Engineer: A tryptophan sits one residue from the end of our target, a DUF3024 domain-containing protein from Aliivibrio.

The target sequence is: MAFSEFELKRYGKVIEDFLVVHRPPIELRVQVDISYRIDGQSIEIFELRPVWNDPTKITECSIAKATYVKSKNEWKIYWMKSDFKWHSYEPVQSVKELSSFTETVAADEYSCFWG

The starting nanobody is: DVQLVESGGGLVQAGGSLRVSCAASGRTFDKYSFGWFRQAPGKEREFVAAIRAKSGDTYYADSVKGRFTISRDSAKNTVYLQMNSLKPEDTAVYYCAAAKKFPIGALFIVEGYDYWGQGTQVTVSS

Backbone model:
């Protein structure tokens, strides 16, 4: 199941607003950046990191994911642990608005997302 | 709840090297990301280098990349900036700064750091 074009634009705007605030200055983005993807009913935020001895190759490092649950009209929040698996974000397992997801990720109250 | 004290500044000839240090007092040294910033007379404080708390990844301003190296020693609670191939343009007060964590963009701006040292003067003569 996938989002409609309207939903893609709406949700994309929410994430783009987050990126405006939190992306590195433009000149530093070759060393690290933040981006997102929309995949099915999920929106994933990740870091772009160059491979340590080949700056022409970029690794995506997963940070956070929000999955829309239509039956409950809510977004479930996940974070990437060191086992490289998505885990439910226990402090705030779901939110009603996608902007609440981005606020939760930015605050990183329990030091789970960034680092 | 961390205090930062820079040292090791001084006068050095162009082409020379200098290492400045930042001693961190307080708890949880390993929980902080650290940055070096510098301020030349009449200019704004600018980003020089950063080292990330968890991953230990390092980042550099274009003007110093390849010449400067940031590192840390958890046993000594100290952050270093090794400055090689120094130029007169590197003359500035160098500030150490610390932040707990948050989205990566904050490492590169003054506003992203909660704790600051007093600075140490580095002067590069021609």
């Amino acid at each position: 199941m996938a989002f409609s074009e309207f939903e893609l634009k709406r949700y994309g705007k929410v994430i783009e607003d987050f990126l405006v605030v939190h992306r590195p200055p433009i000149e530093l983005r070759v060393q690290v950046d933040i981006s997102y993807r929309i995949d099915g009913q999920s929106i994933e935020i990740f870091e772009l990191r160059p491979v340590w001895n080949d700056p022409t190759k970029i690794t995506e490092c997963s940070i956070a994911k929000a999955t829309y649950v239509k039956s409950k009209n809510e977004w479930k929040i996940y974070w990437m642990k060191s086992d490289f698996k998505w885990h439910s974000y226990e402090p705030v397992q779901s939110v009603k608005e996608l902007s609440s997801f981005t606020e939760t990720v930015a605050a990183d109250e329990y030091s789970c997302f960034w680092g | 709840d961390v205090q930062l004290v820079e040292s090791g500044g001084g006068l050095v000839q162009a082409g020379g090297s200098l290492r400045v240090s930042c001693a961190a007092s307080g708890r949880t040294f390993d929980k902080y990301s650290f940055g070096w910033f510098r301020q030349a007379p009449g200019k704004e404080r600018e980003f020089v280098a950063a080292i990330r708390a968890k991953s230990g990844d390092t980042y550099y301003a274009d003007s110093v990349k390849g010449r400067f190296t940031i590192s840390r020693d958890s046993a000594k609670n100290t952050v270093y900036l090794q400055m090689n191939s120094l130029k007169p343009e590197d003359t500035a007060v160098y500030y150490c700064a610390a932040a707990k964590k948050f989205p990566i963009g904050a490492l590169f701006i003054v506003e992203g750091y909660d704790y600051w040292g007093q600075g140490t003067q580095v002067t590069v003569s021609s």

How do they meet?

Analyst: All structures and binding outcomes here are computed, and none comes from an assay. Numbering is sequential along each chain, with no antibody scheme.

In the binder's CDR3 loop, P103 rests against that tryptophan, W114, and against target H22 and A106. Binder I104 covers target P24, V32 and I34, while binder F108 covers P24, P25, L28 and V32. Binder G105 and target H22 share a backbone hydrogen bond. In CDR2, R52 forms a salt bridge with target E47, and Y59 lies against target Q31 and V32.

Engineer: What does changing the binder by S55K/Y59F/P103E/I104L do?

Analyst: It gives a large predicted loss. Binder K55 gains a salt bridge to target E47, but L104 leaves target P24, F59 leaves Q31 and E103 leaves A106. Although E103 hydrogen-bonds to target H22, a charge beside W114 may be costly.

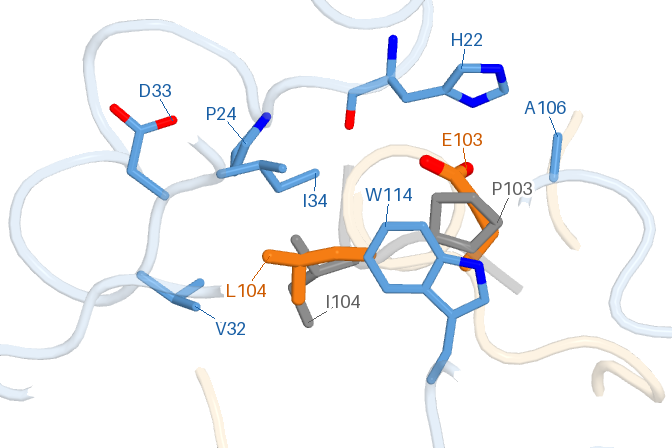
I104L and P103E near target H22, P24 and W114, with old side chains gray, new ones orange and target residues blue. The close-ups each come from a single predicted structure, whose polar contacts are dashed; the text goes by what most predictions agree on, which may be fewer bonds.

Engineer: What about S55D/T58S/F102S/G105S?

Analyst: That variant underperforms the start by a wide margin in silico. Binder D55 and D57 gain salt bridges to target R49, while S105 still bonds to target H22, though no longer backbone to backbone. Binder R52 loses target G115. These contacts don't readily explain so large a drop.

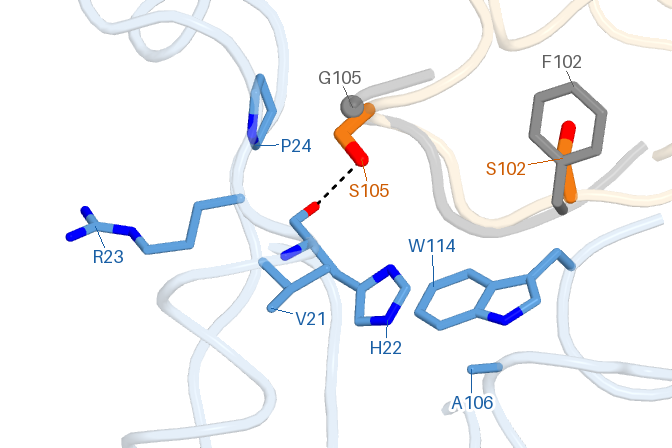
G105S and F102S with target H22, R23 and W114.

Engineer: And S55L/I104E?

Analyst: It is expected to reduce affinity sharply, and no reliable bound arrangement emerges. Binder I104 occupies a hydrophobic patch near target E47, so glutamate there plausibly suffers both burial and repulsion, though S55L may contribute.

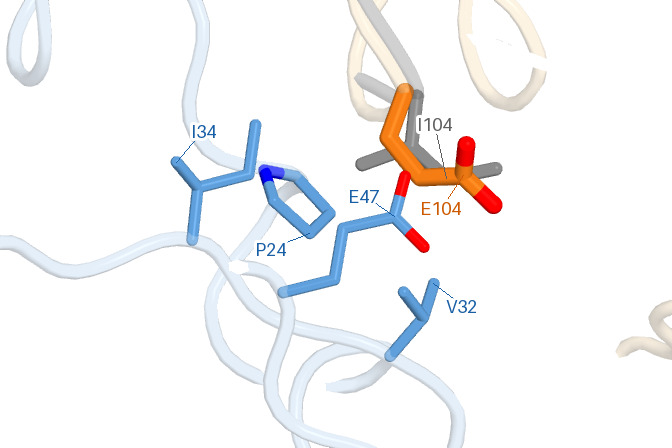
I104E with target P24, V32, I34 and E47.

Engineer: How does Y59L/F108I fare?

Analyst: It is predicted to diminish binding greatly. Both binder positions keep their other partners but lose target V32. The smaller aliphatic side chains apparently cannot span the surface that the two rings cover.

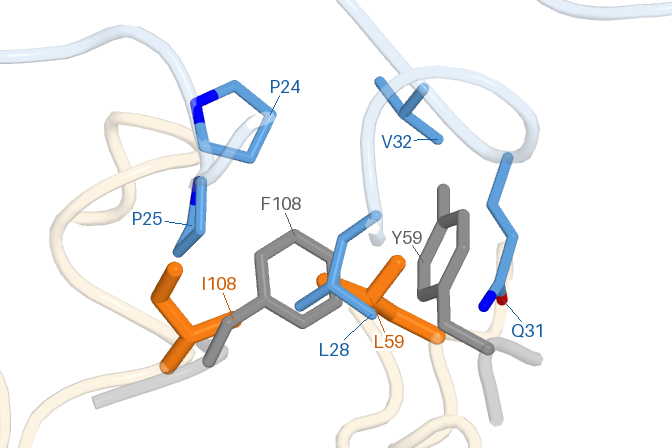
F108I and Y59L with target P24, L28, Q31 and V32.

Engineer: What happens with R52F/Y59T/P103V/F108V?

Analyst: The predicted loss is large, and the binder cannot be placed with confidence. The changes remove the charge that pairs with target E47 and shrink both rings around target V32, and either could matter.

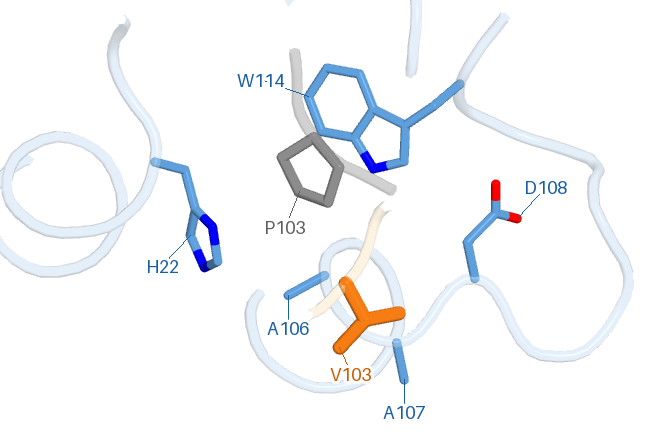
P103V, laid onto the earlier design's pose, near target H22, A106 and W114.

Engineer: And Y59L/F108Q?

Analyst: It badly underperforms in silico, leaving no dependable complex to inspect. Both rings are gone again, and polar glutamine probably suits the target's proline, leucine and valine surface poorly.

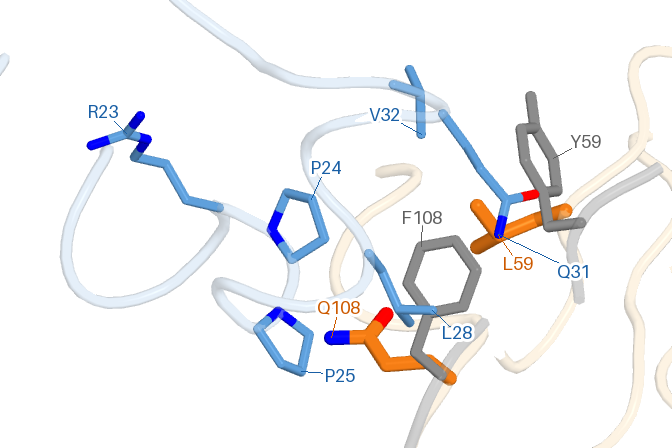
F108Q and Y59L with target P24, P25, L28 and V32.

Engineer: What of R52I/K54V/I104V/G105R?

Analyst: That is expected to reduce affinity greatly, and its contacts are too uncertain to read. Isoleucine cannot replace binder R52's salt bridge to target E47, which is one possible cause among these changes.

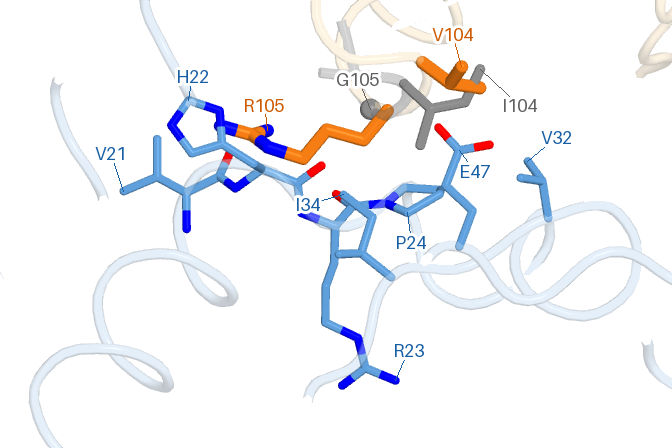
G105R and I104V, laid onto the earlier design's pose, near target H22, R23 and V32.

Engineer: How about S55P/D57K/P103L/G105Y?

Analyst: A large predicted loss follows, with no trustworthy pose. Binder D57 lies near target R49, so lysine there might be repelled, but no single change is isolated.

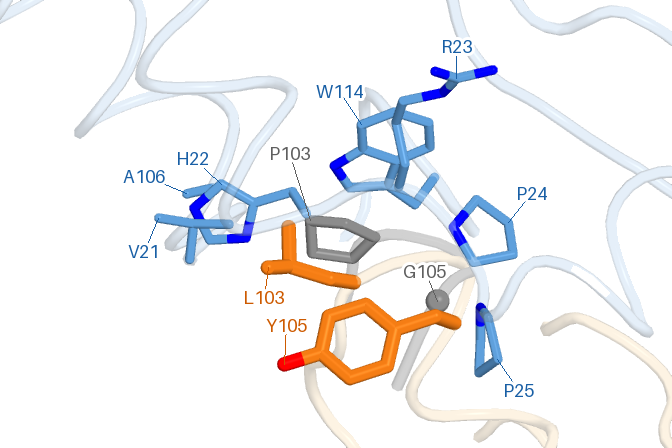
G105Y and P103L with target H22, R23 and W114.

Engineer: And S55G/P103A/I104V/I109L?

Analyst: It underperforms the start in silico. Binder V104 keeps isoleucine's partners, A103 loses target A106, and positions 55 and 109 still make little or no contact. Smaller side chains may fill the site less completely.

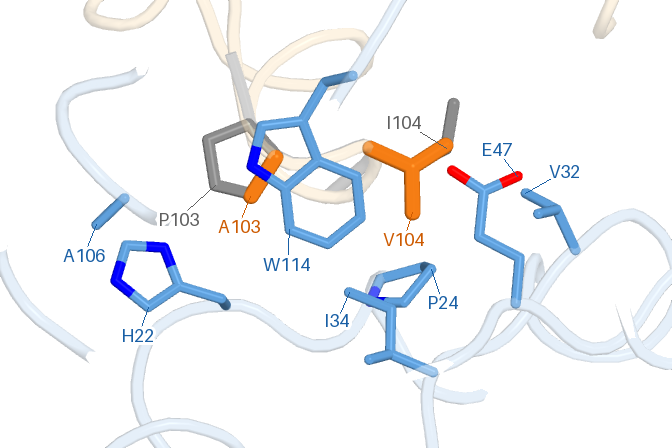
I104V and P103A with target V32, I34, A106 and W114.

Engineer: What does F34Y/F102N/P103T/G105R do?

Analyst: It is predicted to boost binding and becomes the running best. Binder R105 keeps the backbone bond to target H22, lies along H22 and R23, and hydrogen-bonds to R23's backbone. Binder N102 settles against target W114, which phenylalanine only grazes, while T103 gives up target H22. Binder D57 gains a salt bridge to target R49, and Y34, in CDR1, makes no lasting contact. The added coverage plausibly helps, but the credit belongs to the set.

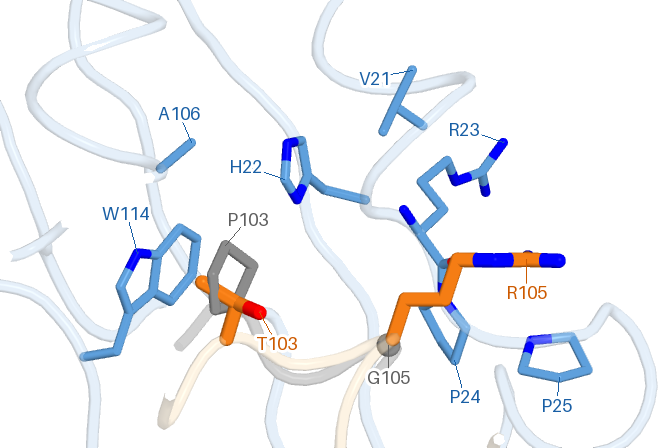
G105R and P103T with target H22, R23, A106 and W114.

Engineer: From that design, what about D57E/T58V/Y59W/R105K?

Analyst: That is a predicted loss. Binder K105 bonds to target V21's backbone but gives up the H22 backbone bond and the R23 contact. Binder W59 keeps the same partners, and E57 still pairs with target R49 but approaches the like-charged E47. Either the lost bond or that repulsion could be responsible.

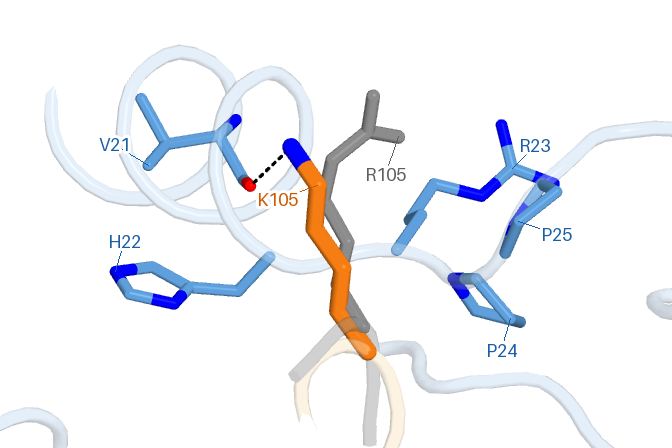
R105K with target V21, H22 and R23.

Engineer: And I104P/I109V?

Analyst: It outperforms the running best in silico, so both changes carry forward. Binder P104 touches the same target residues as isoleucine does in the preceding best: P24, V32, I34, E47 and W114. Binder V109 has no steady partner, and K54 trades packing against target S111 for a bond to C112's backbone. Proline may stiffen the loop in its bound shape, although the contacts alone don't establish why.

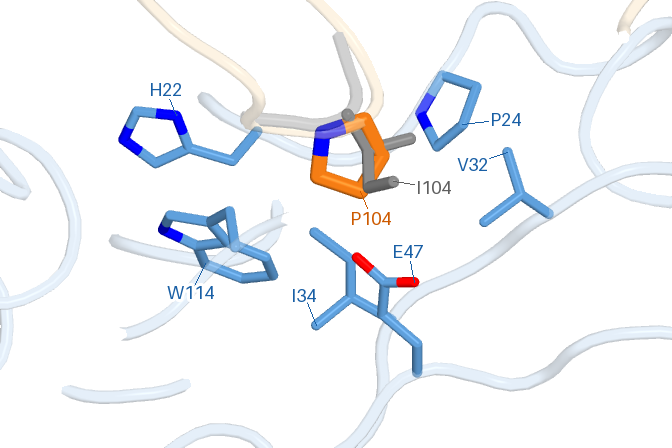
I104P with target P24, V32, I34 and W114.

Engineer: What happens with N102F/T103P/P104I/R105G?

Analyst: It is predicted to diminish binding substantially. Restoring this stretch of the starting loop loosens the hold of binder positions 102 and 104 on target W114 and removes the contact with target R23. Binder Y34 and V109 remain, so the replaced stretch appears to matter as a group.

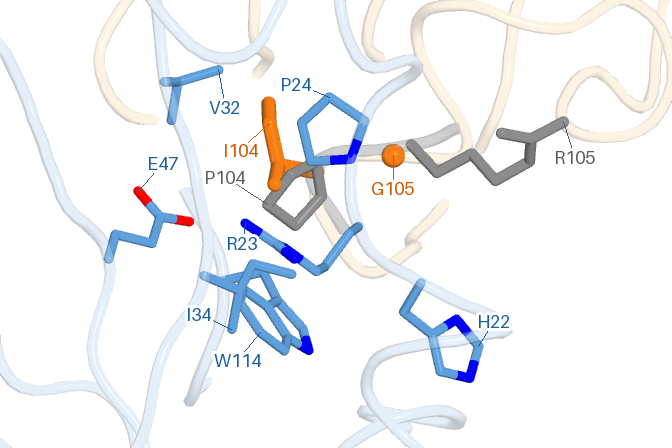
P104I and R105G with target H22, R23, E47 and W114.

Engineer: How does S55N/R105Y compare?

Analyst: It is expected to reduce affinity. Binder Y105 keeps the backbone bond to target H22 and adds contact with P24. Binder N55 touches target G115 without serine's hydrogen bonds, and binder D57 loses its bridge to target R49. The contacts don't reveal which change is responsible.

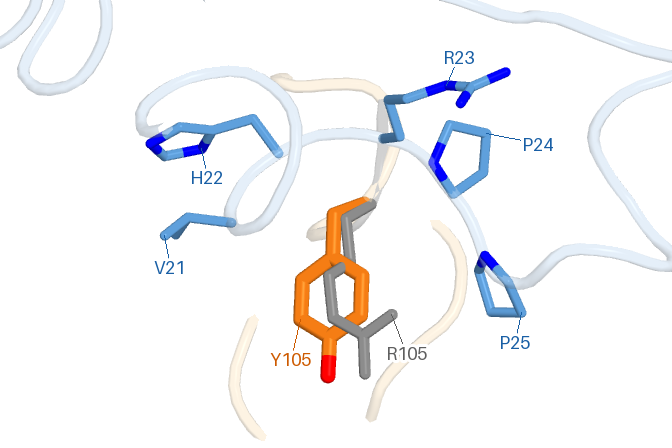
R105Y with target H22, R23 and P24.

Engineer: And K54G/S55N?

Analyst: This is a predicted gain, and it becomes the running best. Binder G54 gives up lysine's bonds to the backbone of target S111 and C112, N55 again trades its bonds to target G115 for packing, and D57 loses its bridge. However, binder N102 gains a hydrogen bond to target W114's backbone. Glycine may let the loops settle around the target's tail. Since S55N appears in both a gain and a loss, its companion change seems to decide the result.

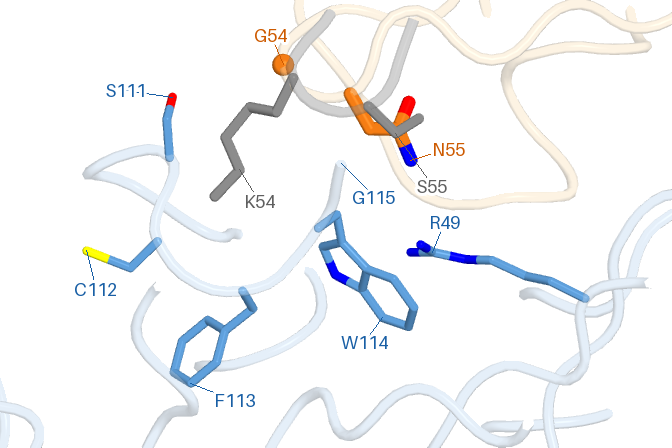
K54G and S55N with target S111, C112, W114 and G115.

Engineer: What about R52Q/N102Q?

Analyst: It heavily underperforms the running best in silico. Neutral Q52 loses the salt bridge to target E47, and the longer Q102 loses the backbone bond to target W114, hardly touching that residue. New bonds from binder D57 and Y59 to target R49 apparently cannot compensate.

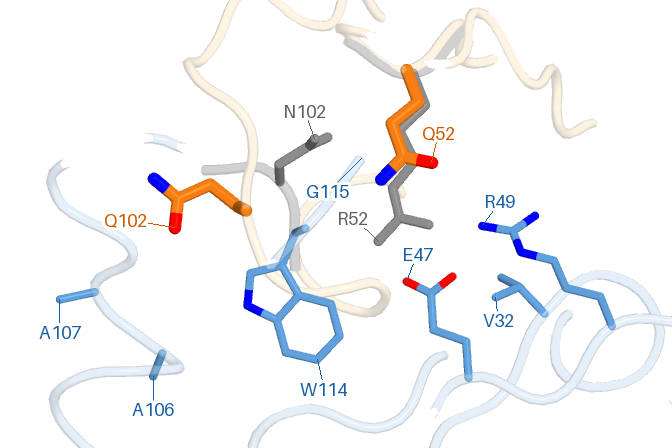
R52Q and N102Q with target E47, R49, W114 and G115.

Engineer: Which design is best overall?

Analyst: The one carrying F34Y/K54G/S55N/F102N/P103T/I104P/G105R/I109V. Together these changes are expected to enhance affinity greatly over the start, and the interface is modelled with confidence.

Its sequence is: DVQLVESGGGLVQAGGSLRVSCAASGRTFDKYSYGWFRQAPGKEREFVAAIRAGNGDTYYADSVKGRFTISRDSAKNTVYLQMNSLKPEDTAVYYCAAAKKNTPRALFVVEGYDYWGQGTQVTVSS

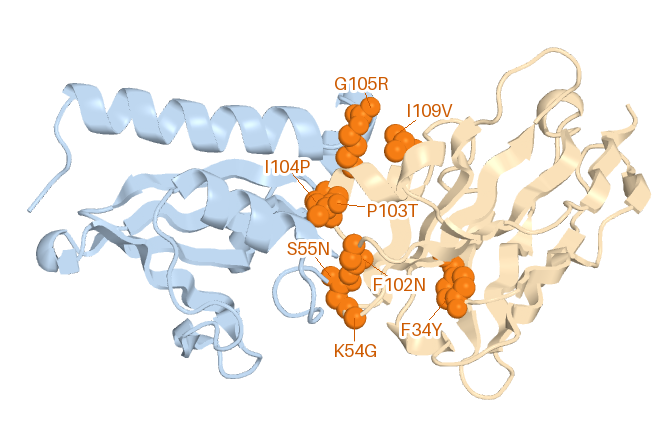
The whole final complex, with the target pale blue, the binder pale orange and side chains that differ from the start as orange spheres.

Engineer: So what does this target want from a binder?

Analyst: The predictions favor a CDR3 with small polar residues, N102 and T103, against target W114, and a compact, nonpolar P104 on the target's P24, V32 and I34 patch. They favor arginine at binder position 105, lying along target H22 and R23 with its backbone bond intact. Aromatic rings at binder positions 59 and 108 cover target V32, R52 supplies a positive charge for target E47, and G54 with N55 suits the target's tail.

They argue against shrinking those rings, neutralizing position 52, or placing acids at 103 or 104, and extra salt bridges to target R49 are no guarantee of a predicted gain. Every variant combines changes, so these preferences are better supported as combinations than as rules for single positions.